# Reading a minibinder's interface with gastrotropin

The starting design is an 88-residue minibinder with three helices, modelled against bovine gastrotropin. Its second helix makes most of the contacts, lying against the target's strands and helices, with support from the other two helices and a loop. All structures and binding effects here are computed predictions, not measurements.

Target: AFTGKYETESEKNYDEFMKRLGLSSDRIEKGRNFKVISEIQQDGQNFTWSQHYPGGHSISNNFTIGKETEMETVGNKKFKVTVKMEGGKVVVDSANYHHTVEIVDGKLVEVSTFGGVIYERVSKKVA

Starting binder: SPEFDEFQRLFGMVLAKIYRRAKAMAGGEPESDEEVDFDGLSPKESALFFVIAQAMNDIYGGFLYEFVRGDSVGRQAVYNALRDFLQN

The two are predicted to dock like this:
């Protein structure tokens, strides 16, 4: 269901979310027009989720729904997290913060919540 | 390359700074200056860091784009911008 290659086409509340995180305007502008490419391979509950960046650099994470996994971020930070599946959505959450991902009309829709701001990223399928 | 490794190290420190700030904001507490133990994050802390890291992908991509297209002067400018980020 999630398998595909996706390129970001639109965002909602980018500026507001980044400001809530404490970023200055010049730093917000640094990221405004960059479009992340996400490449997802799903095999049942097992995911390989890759994000592609300039210079041929990629970050890839393998995880299984419901199983605590060590993940690596941009900047090479590693941490443990459990990813859930709820109502067809891939979810990382707590009572106060969450990130959800779902497929809507063939597009990858990512939603993040922090500090009362809801940030949405929509990516179109390119392969 | 040693240049890319330094870029990654600096950006990782930026992520940690943003995480500490966000955690303090969410908890209504003063920001700690202690280094983050990413191996020991609670589920709530892991969810917060995950949210921050995913949001910061755009910022990372923007800095990396400038880094990879730059000459040595351009790359130094990126390091300086990241160091300034860490201080402000």
């Amino acid at each position: 269901a999630f398998t595909g290659k996706y390129e970001t086409e639109s965002e909602k509340n980018y500026d507001e979310f980044m400001k809530r995180l404490g970023l200055s305007s010049d730093r917000i502008e640094k990221g405004r027009n960059f479009k992340v490419i996400s490449e997802i391979q799903q095999d049942g509950q097992n995911f390989t989720w890759s994000q592609h960046y300039p210079g041929g650099h990629s970050i890839s994470n393998n995880f299984t729904i419901g199983k605590e996994t060590e993940m690596e971020t941009v900047g090479n930070k590693k941490f443990k997290v459990t990813v859930k599946m709820e109502g067809g959505k891939v979810v990382v959450d707590s009572a106060n913060y969450h990130h959800t991902v779902e497929i809507v009309d063939g597009k990858l829709v990512e939603v993040s919540t922090f500090g009362g701001v809801i940030y949405e990223r929509v990516s179109k399928k390119v392969a | 390359s040693p240049e890319f490794d330094e870029f990654q190290r600096l950006f990782g420190m930026v992520l940690a700074k943003i995480y500490r700030r966000a955690k303090a904001m969410a908890g209504g507490e003063p920001e700690s200056d202690e280094e983050v133990d990413f191996d020991g994050l609670s589920p709530k802390e892991s969810a917060l860091f995950f949210v921050i890291a995913q949001a910061m992908n755009d910022i990372y991509g923007g800095f990396l784009y400038e880094f990879v297209r730059g000459d040595s002067v351009g790359r130094q400018a990126v390091y300086n911008a990241l160091r300034d980020f860490l201080q402000n």

Each trial mutates the template, meaning the best binder so far.

## Lys44Glu, Asn57Gln, Phe63Tyr and Val68Glu

In helix 2, Lys44 touches target Ser94 and Tyr97, Asn57 hydrogen-bonds to target Gln51 and Tyr53, Phe63 meets target Lys30, and Val68 meets target Pro54 and Gly55. Do these mutations compromise recognition?

No, predicted recognition is about the same, and the template stays. Gln57 hydrogen-bonds to target Arg121 instead, and both glutamates gain hydrogen bonds, without net benefit.

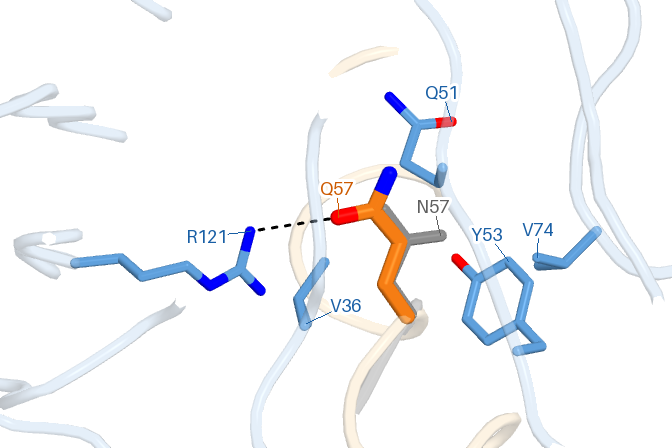
Asn57Gln (old side chain gray, new orange) with target Gln51, Tyr53 and Arg121 (blue). Here and below, any dashes link polar atoms that lie close in one sampled model; the text follows the consensus of the predictions, so the two can differ.

## Asp58Pro

Asp58, in helix 2, forms a salt bridge with target Arg121 and a hydrogen bond with target Tyr119, but lies near the target's negative Glu11. Is proline bad news for binding?

No, good news: predicted binding rises, and Pro58 joins the template. It rests against target Gly31 and Val36. Removing charge repulsion and the cost of burying a carboxylate probably outweighs the lost bonds.

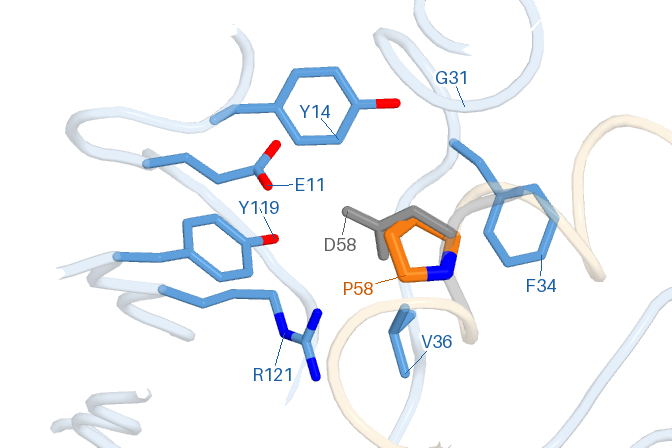
Asp58Pro with target Glu11, Gly31, Val36 and Arg121.

## Ile59Tyr

Ile59, next along helix 2, nestles against target Met18. Should Ile59Tyr go into affinity maturation?

No; it seems to undermine predicted binding severely and is dropped. No reliable pose emerges, so crowding by the larger, more polar ring is only a guess.

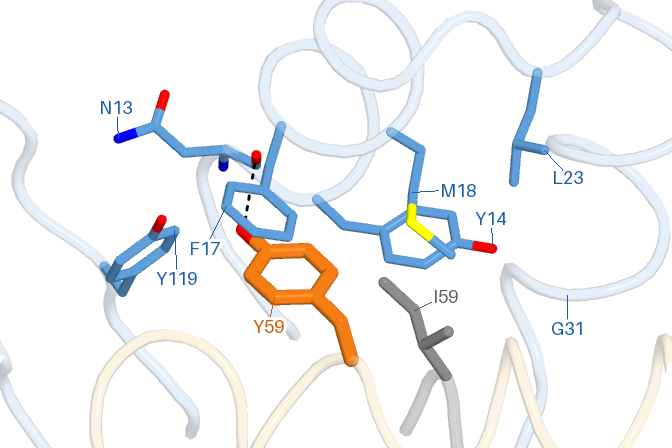
Ile59Tyr with target Tyr14, Met18 and Leu23.

## Ile18Val, Met25Glu, Gly62Ala and Asn88Gln

In helix 1, Ile18 touches target Leu21 and Leu23, and Met25 touches target Arg20 and Phe114. Gly62 in helix 2 grazes target Lys30 and Phe34, while terminal Asn88 brushes target Arg27. What is the combined effect?

Neutral: modelled binding is essentially unaltered, so none is kept. Val18 retains both partners, Glu25 forms a salt bridge with target Arg20, Ala62 makes firmer contact, and Gln88 hydrogen-bonds to target Ser24. Losses elsewhere may offset these gains.

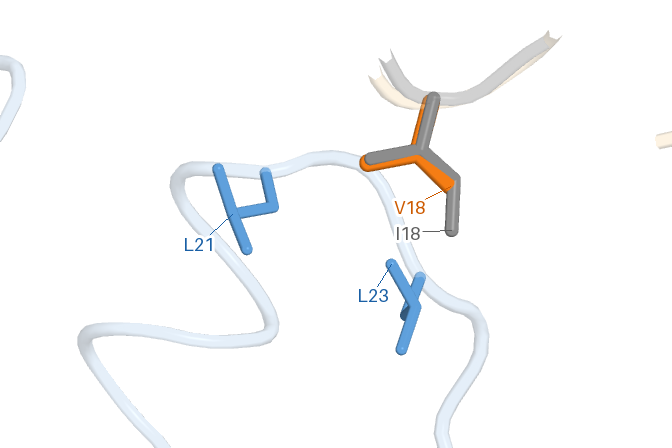
Ile18Val with target Leu21 and Leu23.

## Lys44Met

In the template, Lys44 hydrogen-bonds through its backbone to target Tyr97. Does methionine compromise recognition?

No, computed recognition hardly changes, and lysine stays. Met44 makes the same backbone bond, which probably explains why the side chain matters little.

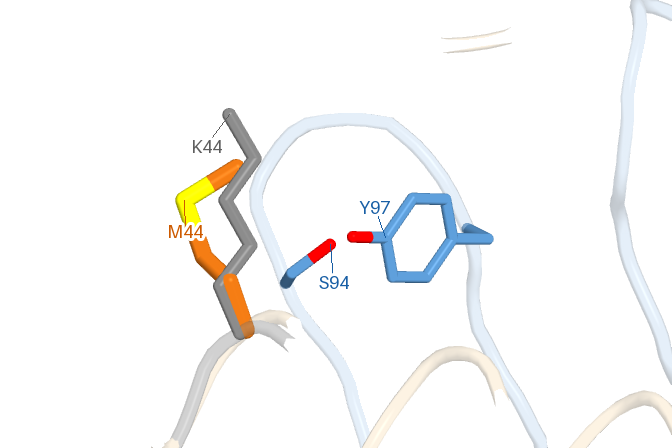
Lys44Met with target Ser94 and Tyr97.

## Phe50Leu

Phe50, in helix 2, lies against target Phe79, Val92 and His99. Is shrinking it to leucine bad news?

No, the prediction is neutral, and the template stands. Leu50 reaches the same residues, suggesting that a hydrophobic side chain suffices without a ring.

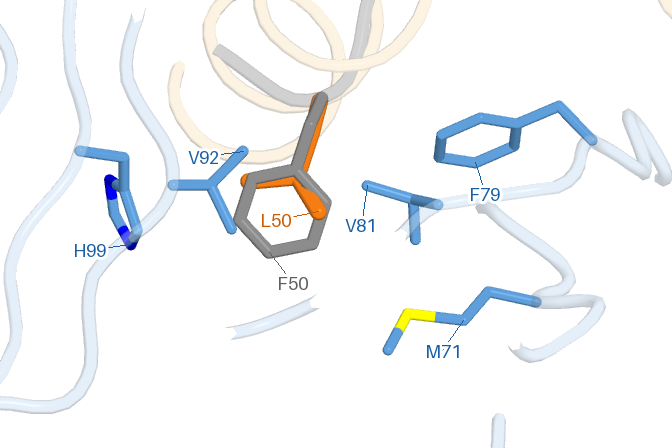
Phe50Leu with target Phe79, Val92 and His99.

## Ala22Trp, Lys44Leu, Leu48Trp and Val51Tyr

Ala22 in helix 1 touches target Phe114. In helix 2, Lys44, Leu48 and Val51 all contact target Tyr97, with Leu48 also reaching target Phe114. Should these mutations go forward?

No; predicted binding falls sharply. All three new aromatic side chains meet target Tyr97, while Leu44 loses the backbone bond and touches target Ser94. Overcrowding is plausible, but no single mutation can be blamed.

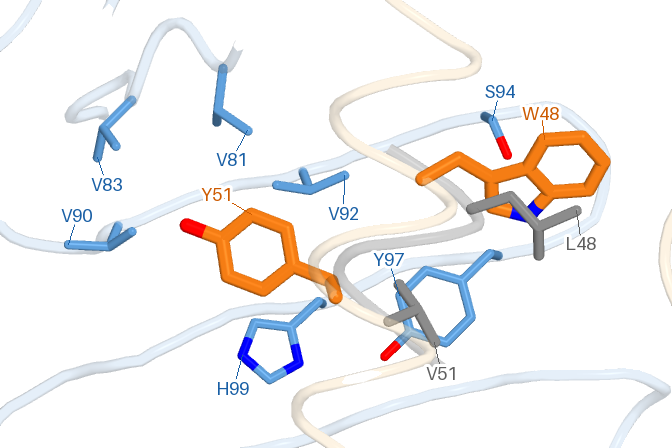
Val51Tyr and Leu48Trp with target Val92, Tyr97 and His99.

## Gln8Ser

Gln8, in helix 1, leans on target Asn76 and hydrogen-bonds to it. How does serine affect binding?

Predicted binding is about level, so glutamine remains. Ser8 loses the packing but keeps the hydrogen bond, which may be enough here.

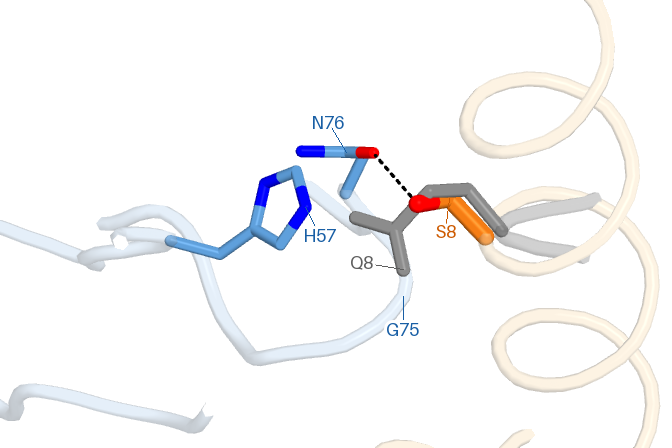
Gln8Ser with target Gly75 and Asn76.

## Gly27Phe

Gly27, in helix 1, has no consistent contact with the target. Does phenylalanine compromise recognition?

No, predicted recognition improves, and Phe27 enters the template. Its ring meets target Tyr97, as does the binder's neighbouring Ala26. Covering more of this aromatic surface is a likely reason.

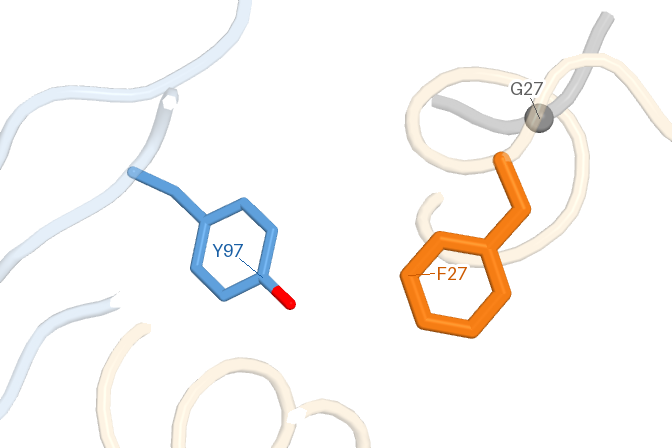
Gly27Phe with target Tyr97.

## Asn88Gln

Asn88, at the binder's tail, only skims target Arg27. Is glutamine on its own bad news?

No, it is neutral for modelled binding and is not kept. Gln88 hydrogen-bonds to target Arg27, but binder Asp84 loses its salt bridge to that arginine, perhaps an even trade.

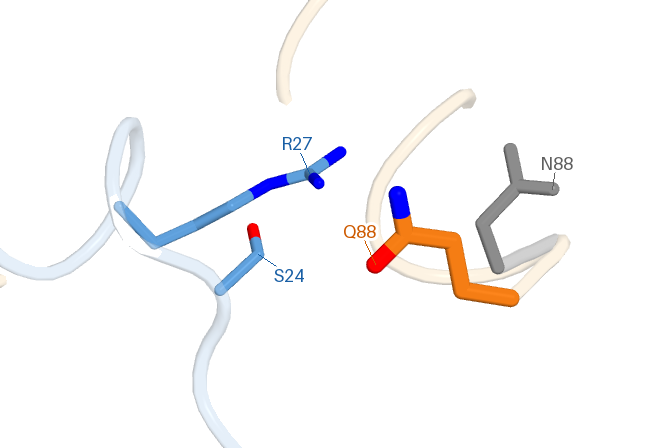
Asn88Gln with target Ser24 and Arg27.

## Met25Glu, Asp39Leu, Phe63Tyr and Phe85Trp

Met25 touches target Arg20 and Phe114, and the loop residue Asp39 sits near the target's like-charged Glu70. Phe63 meets target Lys30, and Phe85 in helix 3 meets target Leu23 and Arg27. Should this set go into affinity maturation?

Yes; it seems to boost predicted binding slightly, and all four join the template. Glu25 forms a salt bridge with target Arg20, Leu39 settles against target Glu70, Lys78 and Phe79, and both aromatics keep their partners. Better charge matching may help, though no mutation's share is isolated.

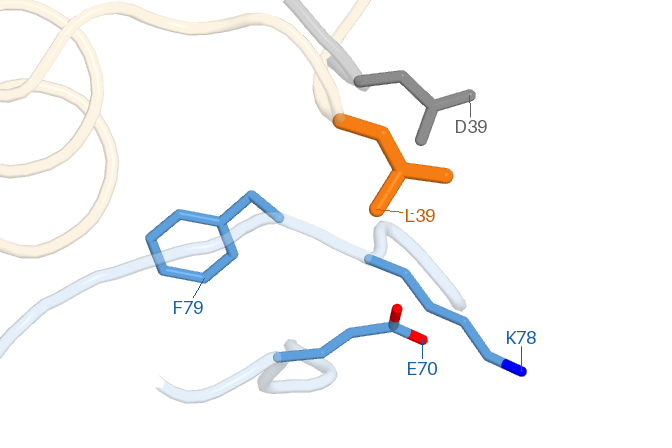
Asp39Leu with target Glu70, Lys78 and Phe79.

## Ala26Val, Ser46Ala, Asn57Gln and Trp85Met

Ala26 touches target Tyr97, and Ser46 in helix 2 hydrogen-bonds to the backbone of target Lys80. Asn57 bonds to target Gln51 and Tyr53, while Trp85 covers target Leu23 and Arg27. What do these mutations do together?

Little: computed binding is about the same, and the template holds. Val26 adds target Phe114 and Gln57 bonds to target Arg121 instead, while Ala46 loses its hydrogen bond and Met85 loses target Leu23. Gains and losses may cancel.

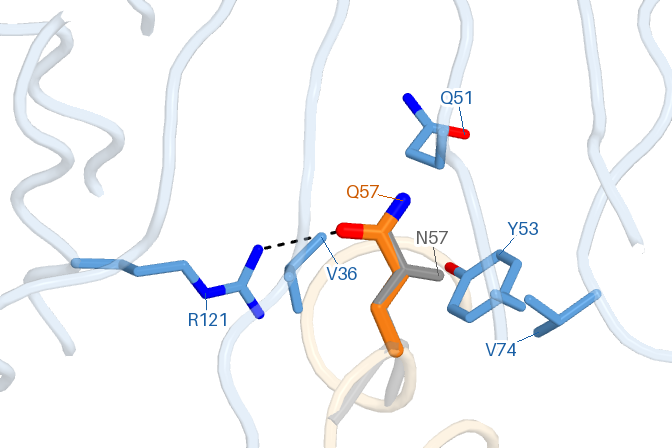
Asn57Gln with target Gln51, Tyr53 and Arg121.

## Phe38Asp, Lys44Glu, Ser46Ala and Trp85Ile

The loop residue Phe38 rests on target Lys77. Lys44 bonds to target Tyr97, Ser46 contacts target Phe79, Lys80 and Val81, and Trp85 covers target Leu23 and Arg27. Do these mutations compromise recognition?

Yes, predicted recognition is badly compromised, and the set is discarded. Asp38 shifts to target Lys78 and Glu44 keeps the backbone bond, but Ala46 retains only target Phe79 and Ile85 only target Arg27. Binder Leu39 also loses contacts. Since Lys44Glu and Ser46Ala appear in neutral sets, suspicion leans toward the lost aromatics.

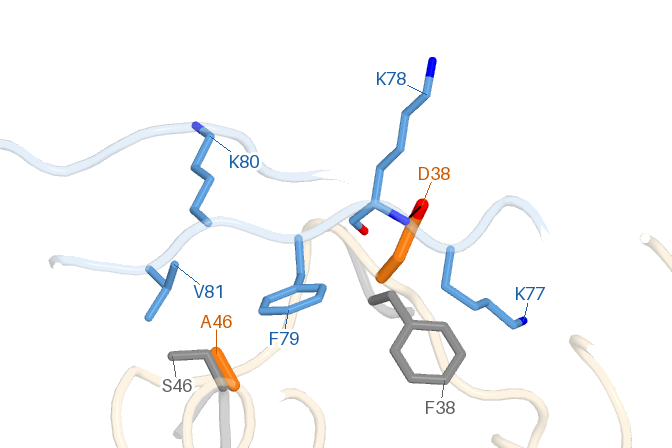
Phe38Asp and Ser46Ala with target Lys77, Lys78, Phe79 and Lys80.

## Gln8Leu, Glu45Thr, Ser46Ala and Trp85Ile

Gln8 and Ser46 hydrogen-bond to target Asn76 and Lys80 respectively. Glu45 in helix 2 grazes target Tyr97, and Trp85 lies on target Leu23 and Arg27. Is this combination bad news?

Yes, predicted binding suffers greatly, and the template is unchanged. The pose is too uncertain for contacts to explain why. Trp85Ile is shared with the previous trial, making it a suspect without proving it responsible.

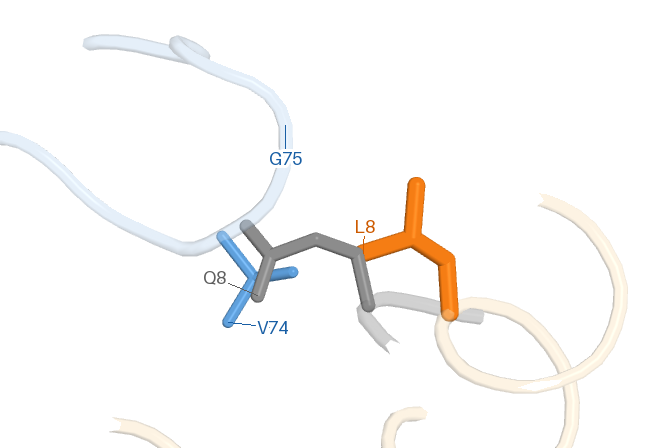
Gln8Leu with target Val74 and Gly75, the old binder overlaid on the new pose.

## What gastrotropin wants from a binder

The best design carries Met25Glu, Gly27Phe, Asp39Leu, Asp58Pro, Phe63Tyr and Phe85Trp. It is predicted to bind far better than the start, with a confidently modelled interface.

Final binder: SPEFDEFQRLFGMVLAKIYRRAKAEAFGEPESDEEVDFLGLSPKESALFFVIAQAMNPIYGGYLYEFVRGDSVGRQAVYNALRDWLQN

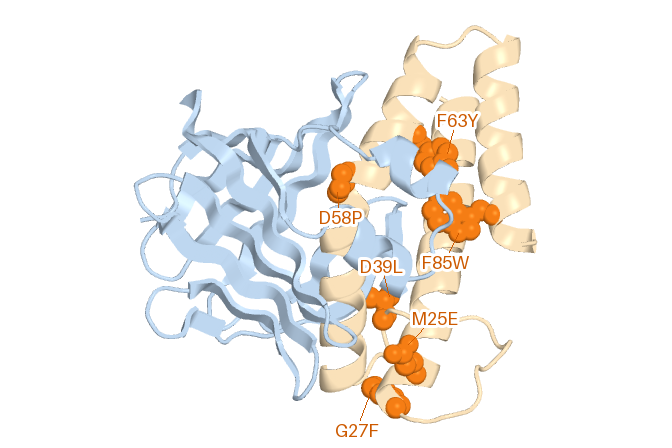
The final complex, with the target pale blue, the binder pale orange and side chains that differ from the start as orange spheres.

The predictions favor an interface carried by helix 2, with hydrophobic binder positions 48 to 51 against target Phe79, Tyr97 and Phe114, and Ile59 against target Met18. Binder Ser46 and Asn57 add hydrogen bonds, though both are replaced in a neutral set. The clearest gains come from proline at binder position 58 and phenylalanine at 27, although that ring's contact with target Tyr97 does not persist in the final model.

More tentatively, the predictions favor an acid at binder position 25 facing target Arg20, a nonpolar residue at 39, and aromatics at 38 and 85. Binder positions 8, 44 and 50 tolerate serine, methionine and leucine respectively. The predictions argue against acids beside target Glu11 and perhaps Glu70, tyrosine at binder position 59, and several bulky rings added together around target Tyr97.